# Shaping a minibinder for a Chitinophaga lipid-binding hydrolase

The starting design is an 87-residue helical minibinder that lays its third helix across strands and loops of a lipid-binding hydrolase from Chitinophaga.

Target sequence: MKKFLPGIAAIAMLLMACGKDSKMPTSNYFSINGQSFSVTYGLLQNYRTDMGELWLSSIPLNDSVSGKVDLIYFEIDTLISGRTYTFYPEDSTGFDRTKYFSEAGYVYSGEIKRGEIDKSIGTVNLDIRSGKLTVNKQGDEYLFDYSLQFGNEQMVNGNYRGKITVTE

Starting binder: SEEEEHRKKLEELIAFAKEVYEELSEALDELGASEEEKREILEKAYNIAMKYIEKLEKEEISLERAQKQIYKGMLKLYLDFKRKLEE

Co-folded model of the target and the binder:
Amino acid sequence: MKKFLPGIAAIAMLLMACGKDSKMPTSNYFSINGQSFSVTYGLLQNYRTDMGELWLSSIPLNDSVSGKVDLIYFEIDTLISGRTYTFYPEDSTGFDRTKYFSEAGYVYSGEIKRGEIDKSIGTVNLDIRSGKLTVNKQGDEYLFDYSLQFGNEQMVNGNYRGKITVTE
Amino acid sequence: SEEEEHRKKLEELIAFAKEVYEELSEALDELGASEEEKREILEKAYNIAMKYIEKLEKEEISLERAQKQIYKGMLKLYLDFKRKLEE
């Protein structure tokens, strides 16, 4: 119940101020068709014998998390500072894990239940066709900038700055 | 023993793959896929499953990673078909 309505004008000004502070994120988002989705948590899942996974998400990801989520991920193993990775399918001749990421996908307005994405809620897209991911590292923070094209000429652009959690 | 643990992981992956394969088949039916469309898509799903079962047998992938890759691969097949229906 909204019990803070002592004055509509004051409430509207307060809401506009809050909206102004968050109306257009300047970092840690991806955008699709003019809509922006905040992704402020980074996770790198390493695997000993296969490609790693970089996850940028609106909530911390782990086996017990549940809730609404926006996220984007890359199948990428190295994070070499100064490198611009391009999309290249892993099965293709000449695949180089220091130059390419082999998959990418996004979810917005989705839901996770105990660490698993519910494919029936929100928008899920795994149809990556081309793209670039630029990686820089400054101290203990990473900077990612990416521009991706999915099927039906769907463009996704985004960035991230922050620490990332590394798990194995 | 390590050999027994490995065999149990392999059995677990095979069971998981069968479950996801069956879920894909049912989801395709719900979207109205013809028998020919289902067979083409499910053949691709089978190949995805076999790829990761073989990797696990060779100890080239963890069980958790193999399960994720099988699920994502079959999800891609479902989403591709659903998208084509919307065209």
């Amino acid at each position: 119940m909204k019990k803070f309505l002592p004055g509509i004008a004051a409430i509207a000004m307060l809401l506009m101020a809050c909206g102004k502070d968050s109306k257009m994120p300047t970092s840690n988002y991806f955008s699709i068709n003019g809509q922006s989705f905040s992704v402020t948590y980074g996770l790198l899942q390493n695997y000993r014998t296969d490609m790693g996974e970089l996850w940028l998400s609106s909530i911390p990801l782990n086996d017990s998390v549940s809730g609404k989520v926006d996220l984007i991920y890359f199948e990428i193993d190295t994070l070499i500072s100064g490198r611009t990775y391009t999309f290249y399918p892993e099965d293709s001749t000449g695949f180089d894990r220091t130059k390419y990421f082999s998959e990418a996908g996004y979810v917005y307005s989705g839901e996770i239940k105990r660490g698993e994405i519910d494919k029936s809620i929100g928008t899920v897209n795994l149809d990556i066709r081309s793209g670039k991911l630029t990686v820089n590292k400054q101290g203990d923070e990473y900077l990612f900038d990416y521009s991706l094209q999915f099927g039906n000429e769907q463009m996704v652009n985004g960035n991230y700055r922050g620490k990332i959690t590394v798990t194995e | 023993s390590e050999e027994e643990e490995h065999r149990k992981k392999l059995e677990e992956l095979i069971a998981f793959a069968k479950e996801v394969y069956e879920e894909l088949s049912e989801a395709l039916d719900e979207l109205g896929a013809s028998e020919e469309e289902k067979r083409e898509i499910l053949e691709k799903a089978y190949n995805i499953a076999m790829k990761y079962i073989e990797k696990l047998e060779k100890e080239e992938i963890s069980l958790e990673r193999a399960q994720k890759q099988i699920y994502k691969g079959m999800l891609k097949l479902y989403l591709d078909f659903k998208r084509k229906l919307e065209e």

The binder's Arg65, Lys68 and Lys72 form salt bridges within an acidic patch made of target Asp50, Glu53, Glu75 and Glu103. Farther along, binder Leu75 and Leu79 rest around target Leu126, and binder Arg83 reaches target Asp127. All structures and outcomes here come from computational prediction, with nothing measured. Each candidate is built on and compared with the baseline, the best design so far.

## The contact face of helix 3

What does p.Lys76Gln/p.Arg83Glu do? It underperforms the starting design by a wide margin in silico. Binder Lys76 originally pairs with target Glu103, and binder Arg83 with target Asp127. The candidate cannot be placed reliably, so its contacts are unknown. Removing one positive charge and reversing another plausibly suits this acidic surface poorly.

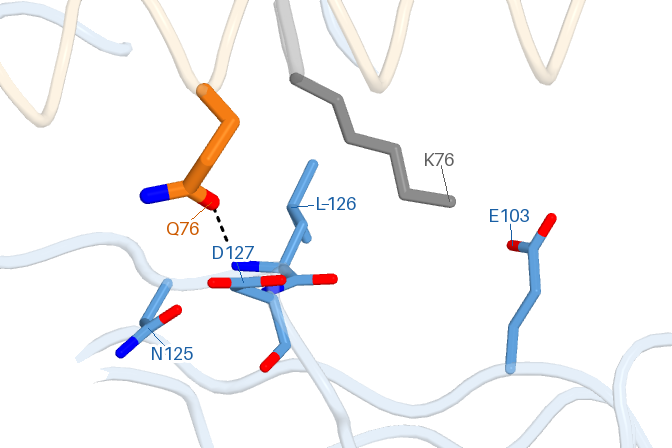
The p.Lys76Gln site, with the old side chain gray, the new one orange, and target Glu103, Asn125, Leu126 and Asp127 blue. Each close-up shows one of several predicted models, with close polar atoms joined by dashes; a bond that most other predictions lack is treated as absent in the text.

How does p.Lys68Gln fare? It is predicted to bind far more weakly. In the baseline, Lys68 hydrogen-bonds to target Tyr47 and forms a salt bridge with target Glu53. Glutamine can hydrogen-bond but has no charge, which may explain why no dependable binding arrangement emerges in this background.

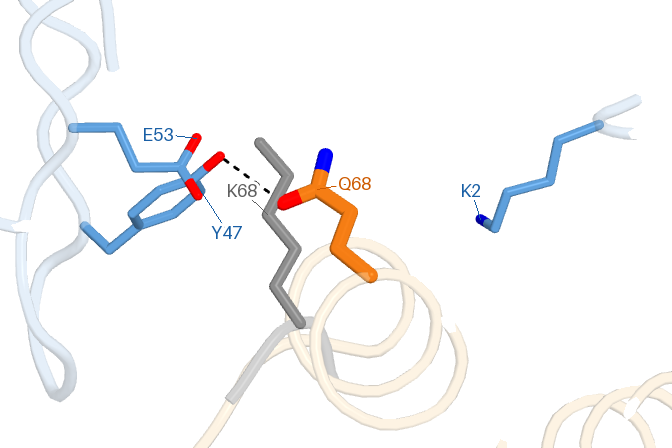
The p.Lys68Gln site with target Lys2, Tyr47 and Glu53.

What follows from p.Leu75Trp/p.Asp80Ser? The pair is expected to hurt badly. Binder Leu75 sits against target Lys119 and Leu126, while binder Asp80 lies near the similarly charged target Asp127. The new placement is uncertain. Tryptophan may be too bulky here, though the serine could also be responsible.

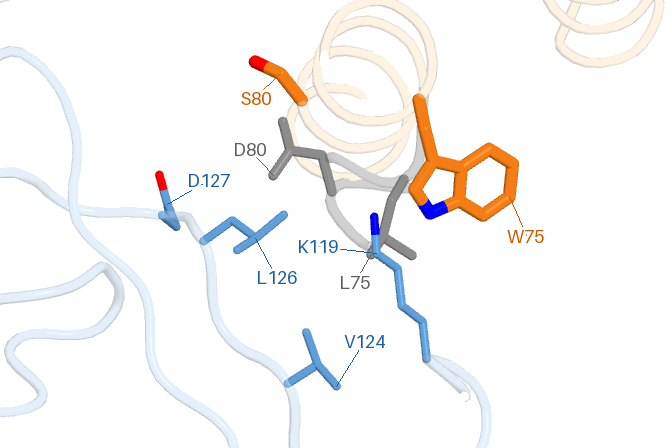
The p.Leu75Trp/p.Asp80Ser sites with target Lys119, Val124, Leu126 and Asp127.

## Helix 1 and the adjoining face of helix 3

What happens with p.Val20Lys, on helix 1? This candidate is a far better predicted binder and becomes the baseline. Valine makes no lasting contact with the target, whereas lysine forms a salt bridge with target Glu116. Its length and charge appear to give the binder an anchor outside helix 3.

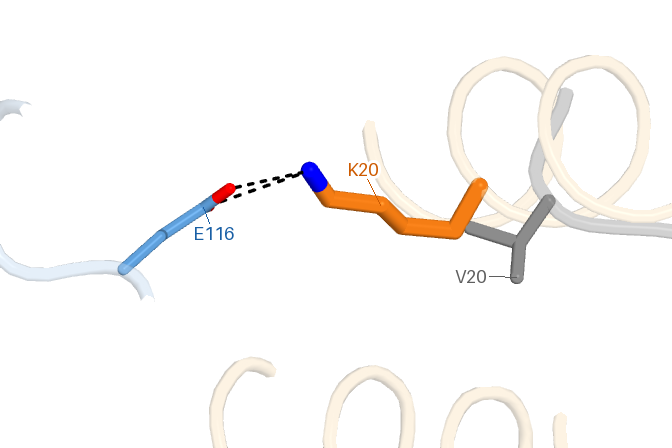
The p.Val20Lys site with target Glu116.

With Lys20 in place, how does p.Lys68Gln/p.Leu79Tyr compare? It outperforms the baseline in silico, and both mutations carry forward. Binder Gln68 replaces the salt bridge to target Glu53 with hydrogen bonds to that residue and the backbone of target Phe4. Binder Tyr79 keeps leucine's contact with target Val124 but not with Leu126. The binder also shifts, bringing its Lys76 to target Asp127 and its Arg83 to target Asn125.

Since p.Lys68Gln alone is strongly unfavorable in the starting design, its effect seems to depend on context, perhaps on Lys20, Tyr79 or both.

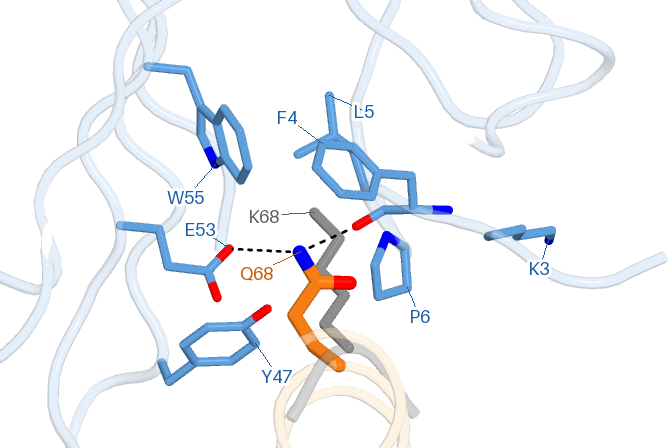
The p.Lys68Gln site with target residues including Phe4, Tyr47, Glu53 and Trp55.

What is the effect of p.Ala27Leu/p.Gln69Met? Predicted binding is much weaker. On helix 1, Leu27 presses against target Lys119, which alanine only grazes. On helix 3, Gln69 brushes target Glu53, Glu75 and Glu103, and methionine still brushes the latter two. These modest contact changes do not explain so large a loss.

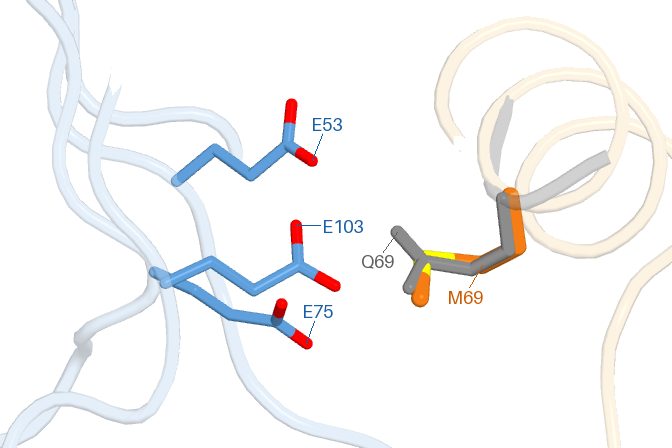
The p.Gln69Met site with target Glu53, Glu75 and Glu103.

Where does p.Tyr71Glu/p.Asp80Tyr lead? It gives a far poorer predicted binder. Binder Tyr71 normally lies against target Phe4 and Glu116 and hydrogen-bonds to the backbone of target Ile117. No trustworthy complex emerges for the candidate. Trading that ring for a negative charge near target Glu116 is a plausible cause, but the mutation at position 80 cannot be excluded.

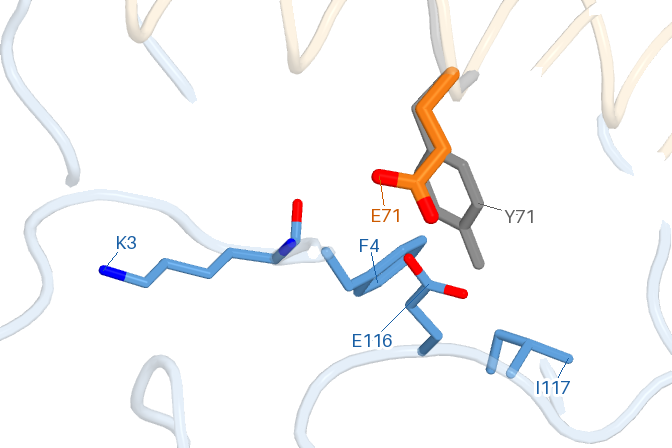
The p.Tyr71Glu mutation laid onto the baseline's pose, with target Lys3, Phe4, Glu116 and Ile117.

## Helix 2 and the flanking target loops

How does the design respond to p.Lys55Arg/p.Glu64Lys? It is predicted to bind more tightly, and both mutations join the baseline. On helix 2, Arg55 forms a salt bridge with target Asp50, where lysine has no consistent partner. On helix 3, Glu64 touches target Pro6, whereas Lys64 hydrogen-bonds to target Gln45 and rests on target Tyr47. The added positive charge may also suit the acidic surroundings.

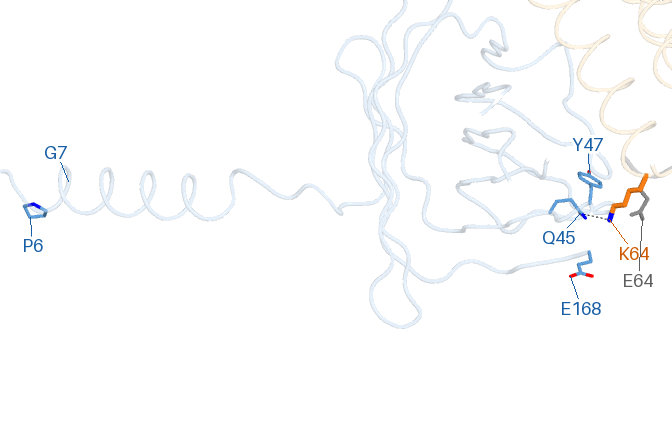
The p.Glu64Lys site with target Pro6, Gly7, Gln45, Tyr47 and Glu168.

What comes of p.Tyr78Arg/p.Asp80Asn, on helix 3? The candidate underperforms severely in silico. Binder Tyr78 lies against target Lys119, so arginine would bring like charges together. Asparagine should ease repulsion from target Asp127, yet the complex has no reliable arrangement, leaving both ideas unconfirmed.

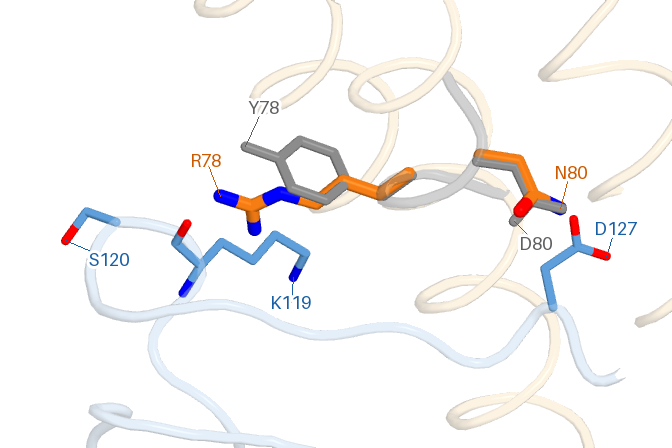
The p.Tyr78Arg/p.Asp80Asn mutations laid onto the baseline's pose, with target Lys119, Ser120 and Asp127.

How does p.Lys20Arg/p.Tyr78Phe perform? Predicted binding is about the same, so the baseline stays. Binder Arg20 only skims target Glu116, losing lysine's salt bridge, and binder Lys72 loses its bridge to target Glu75. Phenylalanine retains the contact with target Lys119, suggesting that the ring matters more than the hydroxyl. The contacts leave unexplained why the lost bridges cost so little.

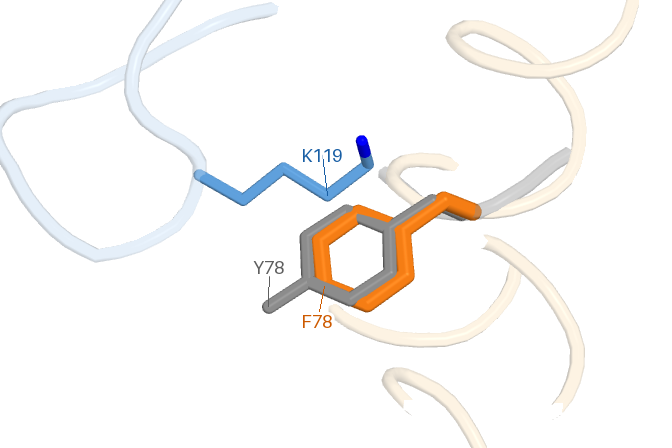
The p.Tyr78Phe site with target Lys119.

And what about p.Arg55Lys/p.Tyr78Phe? It roughly matches the baseline in silico and is not kept. Binder Phe78 again meets target Lys119. Binder Lys55 gives up the bridge to target Asp50, while binder Arg65 gains a bridge to target Glu90 and a hydrogen bond to the backbone of target Met51. Those gains may compensate, or Arg55 may simply contribute little.

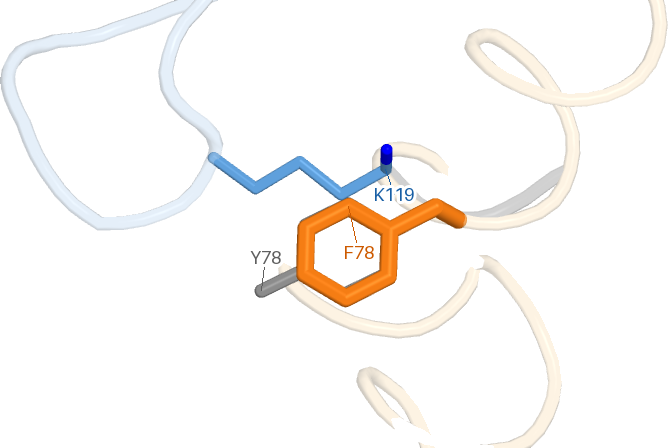
The p.Tyr78Phe site in this candidate, beside target Lys119.

## Toward the ends of helix 3

What does p.Lys76Tyr/p.Tyr78Lys bring? It is expected to hurt greatly. In the baseline, Lys76 lies along target Leu126 and pairs with target Asp127, while binder Tyr78 meets target Lys119. The candidate's position is unresolved, but tyrosine cannot keep that salt bridge, and the new lysine may repel the target's.

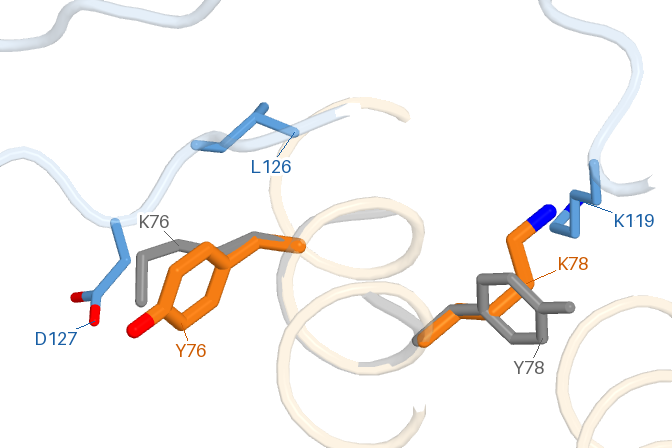
The p.Lys76Tyr/p.Tyr78Lys mutations laid onto the baseline's pose, with target Lys119, Leu126 and Asp127.

How does p.Arg83Ala/p.Glu87Gln turn out? It is expected neither to help nor to hurt much, and the baseline stands. Alanine drops arginine's contacts with target Asn125 and Asp127. At the binder's tail, the hydrogen bond from Glu87 to target Asn152 fades to a glancing contact with glutamine. These peripheral interactions appear dispensable.

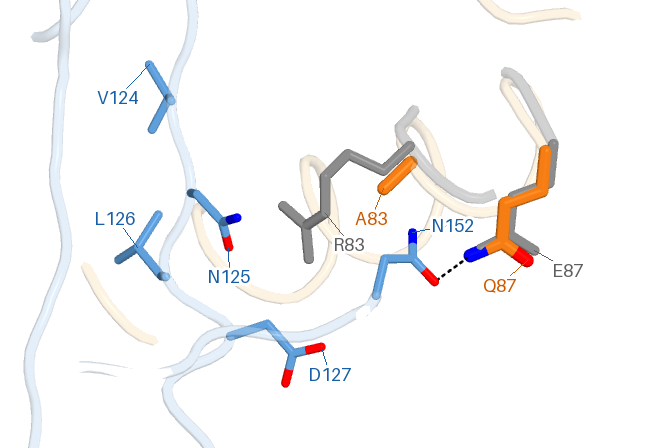
The p.Arg83Ala/p.Glu87Gln sites with target residues including Asn125, Asp127 and Asn152.

What results from p.Arg55Trp/p.Glu87Arg? The candidate is a much poorer predicted binder. Binder Trp55 leans on target Met51 instead of pairing with target Asp50. Binder Arg87 loses the hydrogen bond to target Asn152 and approaches the positively charged target Arg129. The binder shifts, and its Arg65 loses bridges to target Asp50 and Glu75. That indirect disruption may matter most, since other mutations at these positions are tolerated.

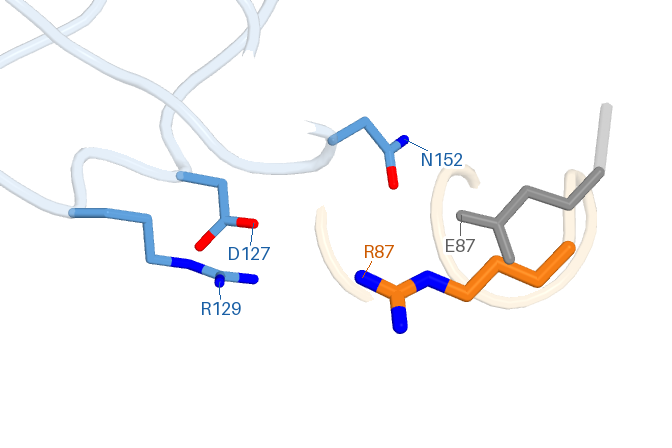
The p.Glu87Arg site with target Asp127, Arg129 and Asn152.

How does p.Arg65Leu/p.Tyr79Val compare? It is predicted to bind more weakly. Binder Leu65 still lies against target Tyr47 and Met51 but cannot reproduce arginine's bridges to target Asp50, Glu53 and Glu75. Valine, like tyrosine, touches target Val124. Lost charge pairing is a likely contributor, though the smaller side chain at position 79 may share responsibility.

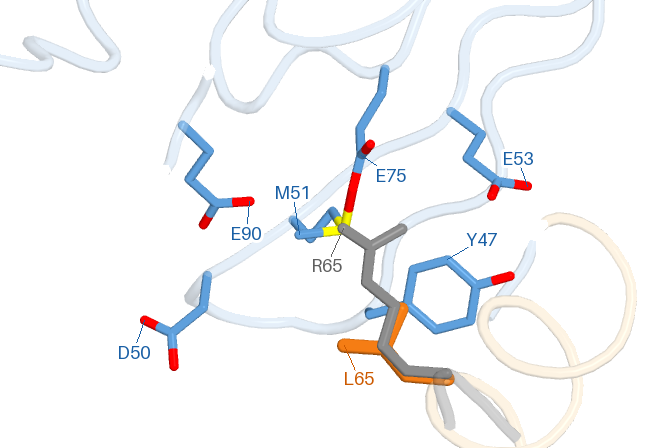
The p.Arg65Leu site with target Tyr47, Asp50, Met51, Glu53, Glu75 and Glu90.

## The whole interface

The best design carries p.Val20Lys/p.Lys55Arg/p.Glu64Lys/p.Lys68Gln/p.Leu79Tyr. It far outperforms the starting design in silico, and its interface is predicted with confidence.

Final binder: SEEEEHRKKLEELIAFAKEKYEELSEALDELGASEEEKREILEKAYNIAMKYIERLEKEEISLKRAQQQIYKGMLKLYYDFKRKLEE

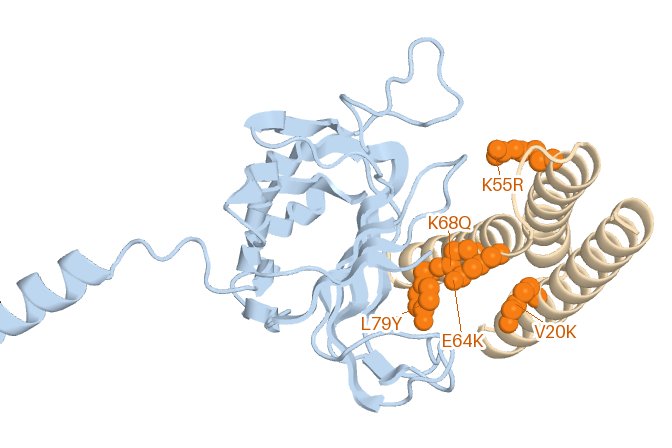
The final complex, with the target pale blue, the binder pale orange and the side chains that differ from the start as orange spheres.

The predictions favor long, positive side chains facing the target's acids: binder Arg65 and Lys72 at the patch around target Glu53, binder Lys76 near target Asp127, and binder Lys20 at target Glu116. Lys20 is the only gain traced to a single mutation. Hydrogen bonding from binder Lys64 and Gln68 also fits, although Gln68 is favored only alongside other changes.

Around these charges, the models favor a binder with leucine at 75, tyrosine at 71 and 79, and tyrosine or phenylalanine at 78. Position 55 accepts arginine or lysine, while 83 and 87 tolerate the neutral replacements tried.

On evidence mostly from paired mutations, the predictions argue against removing the binder's positive charge at 65 or 76, adding acids at 71 or 83, placing positive charges at 78 or 87, or using tryptophan at 55 or 75. They also disfavor Leu27 together with Met69. Binder Asp80 calls for caution: despite its like-charged neighbor on the target, every candidate replacing it is a far poorer predicted binder, always with another mutation that could be the cause.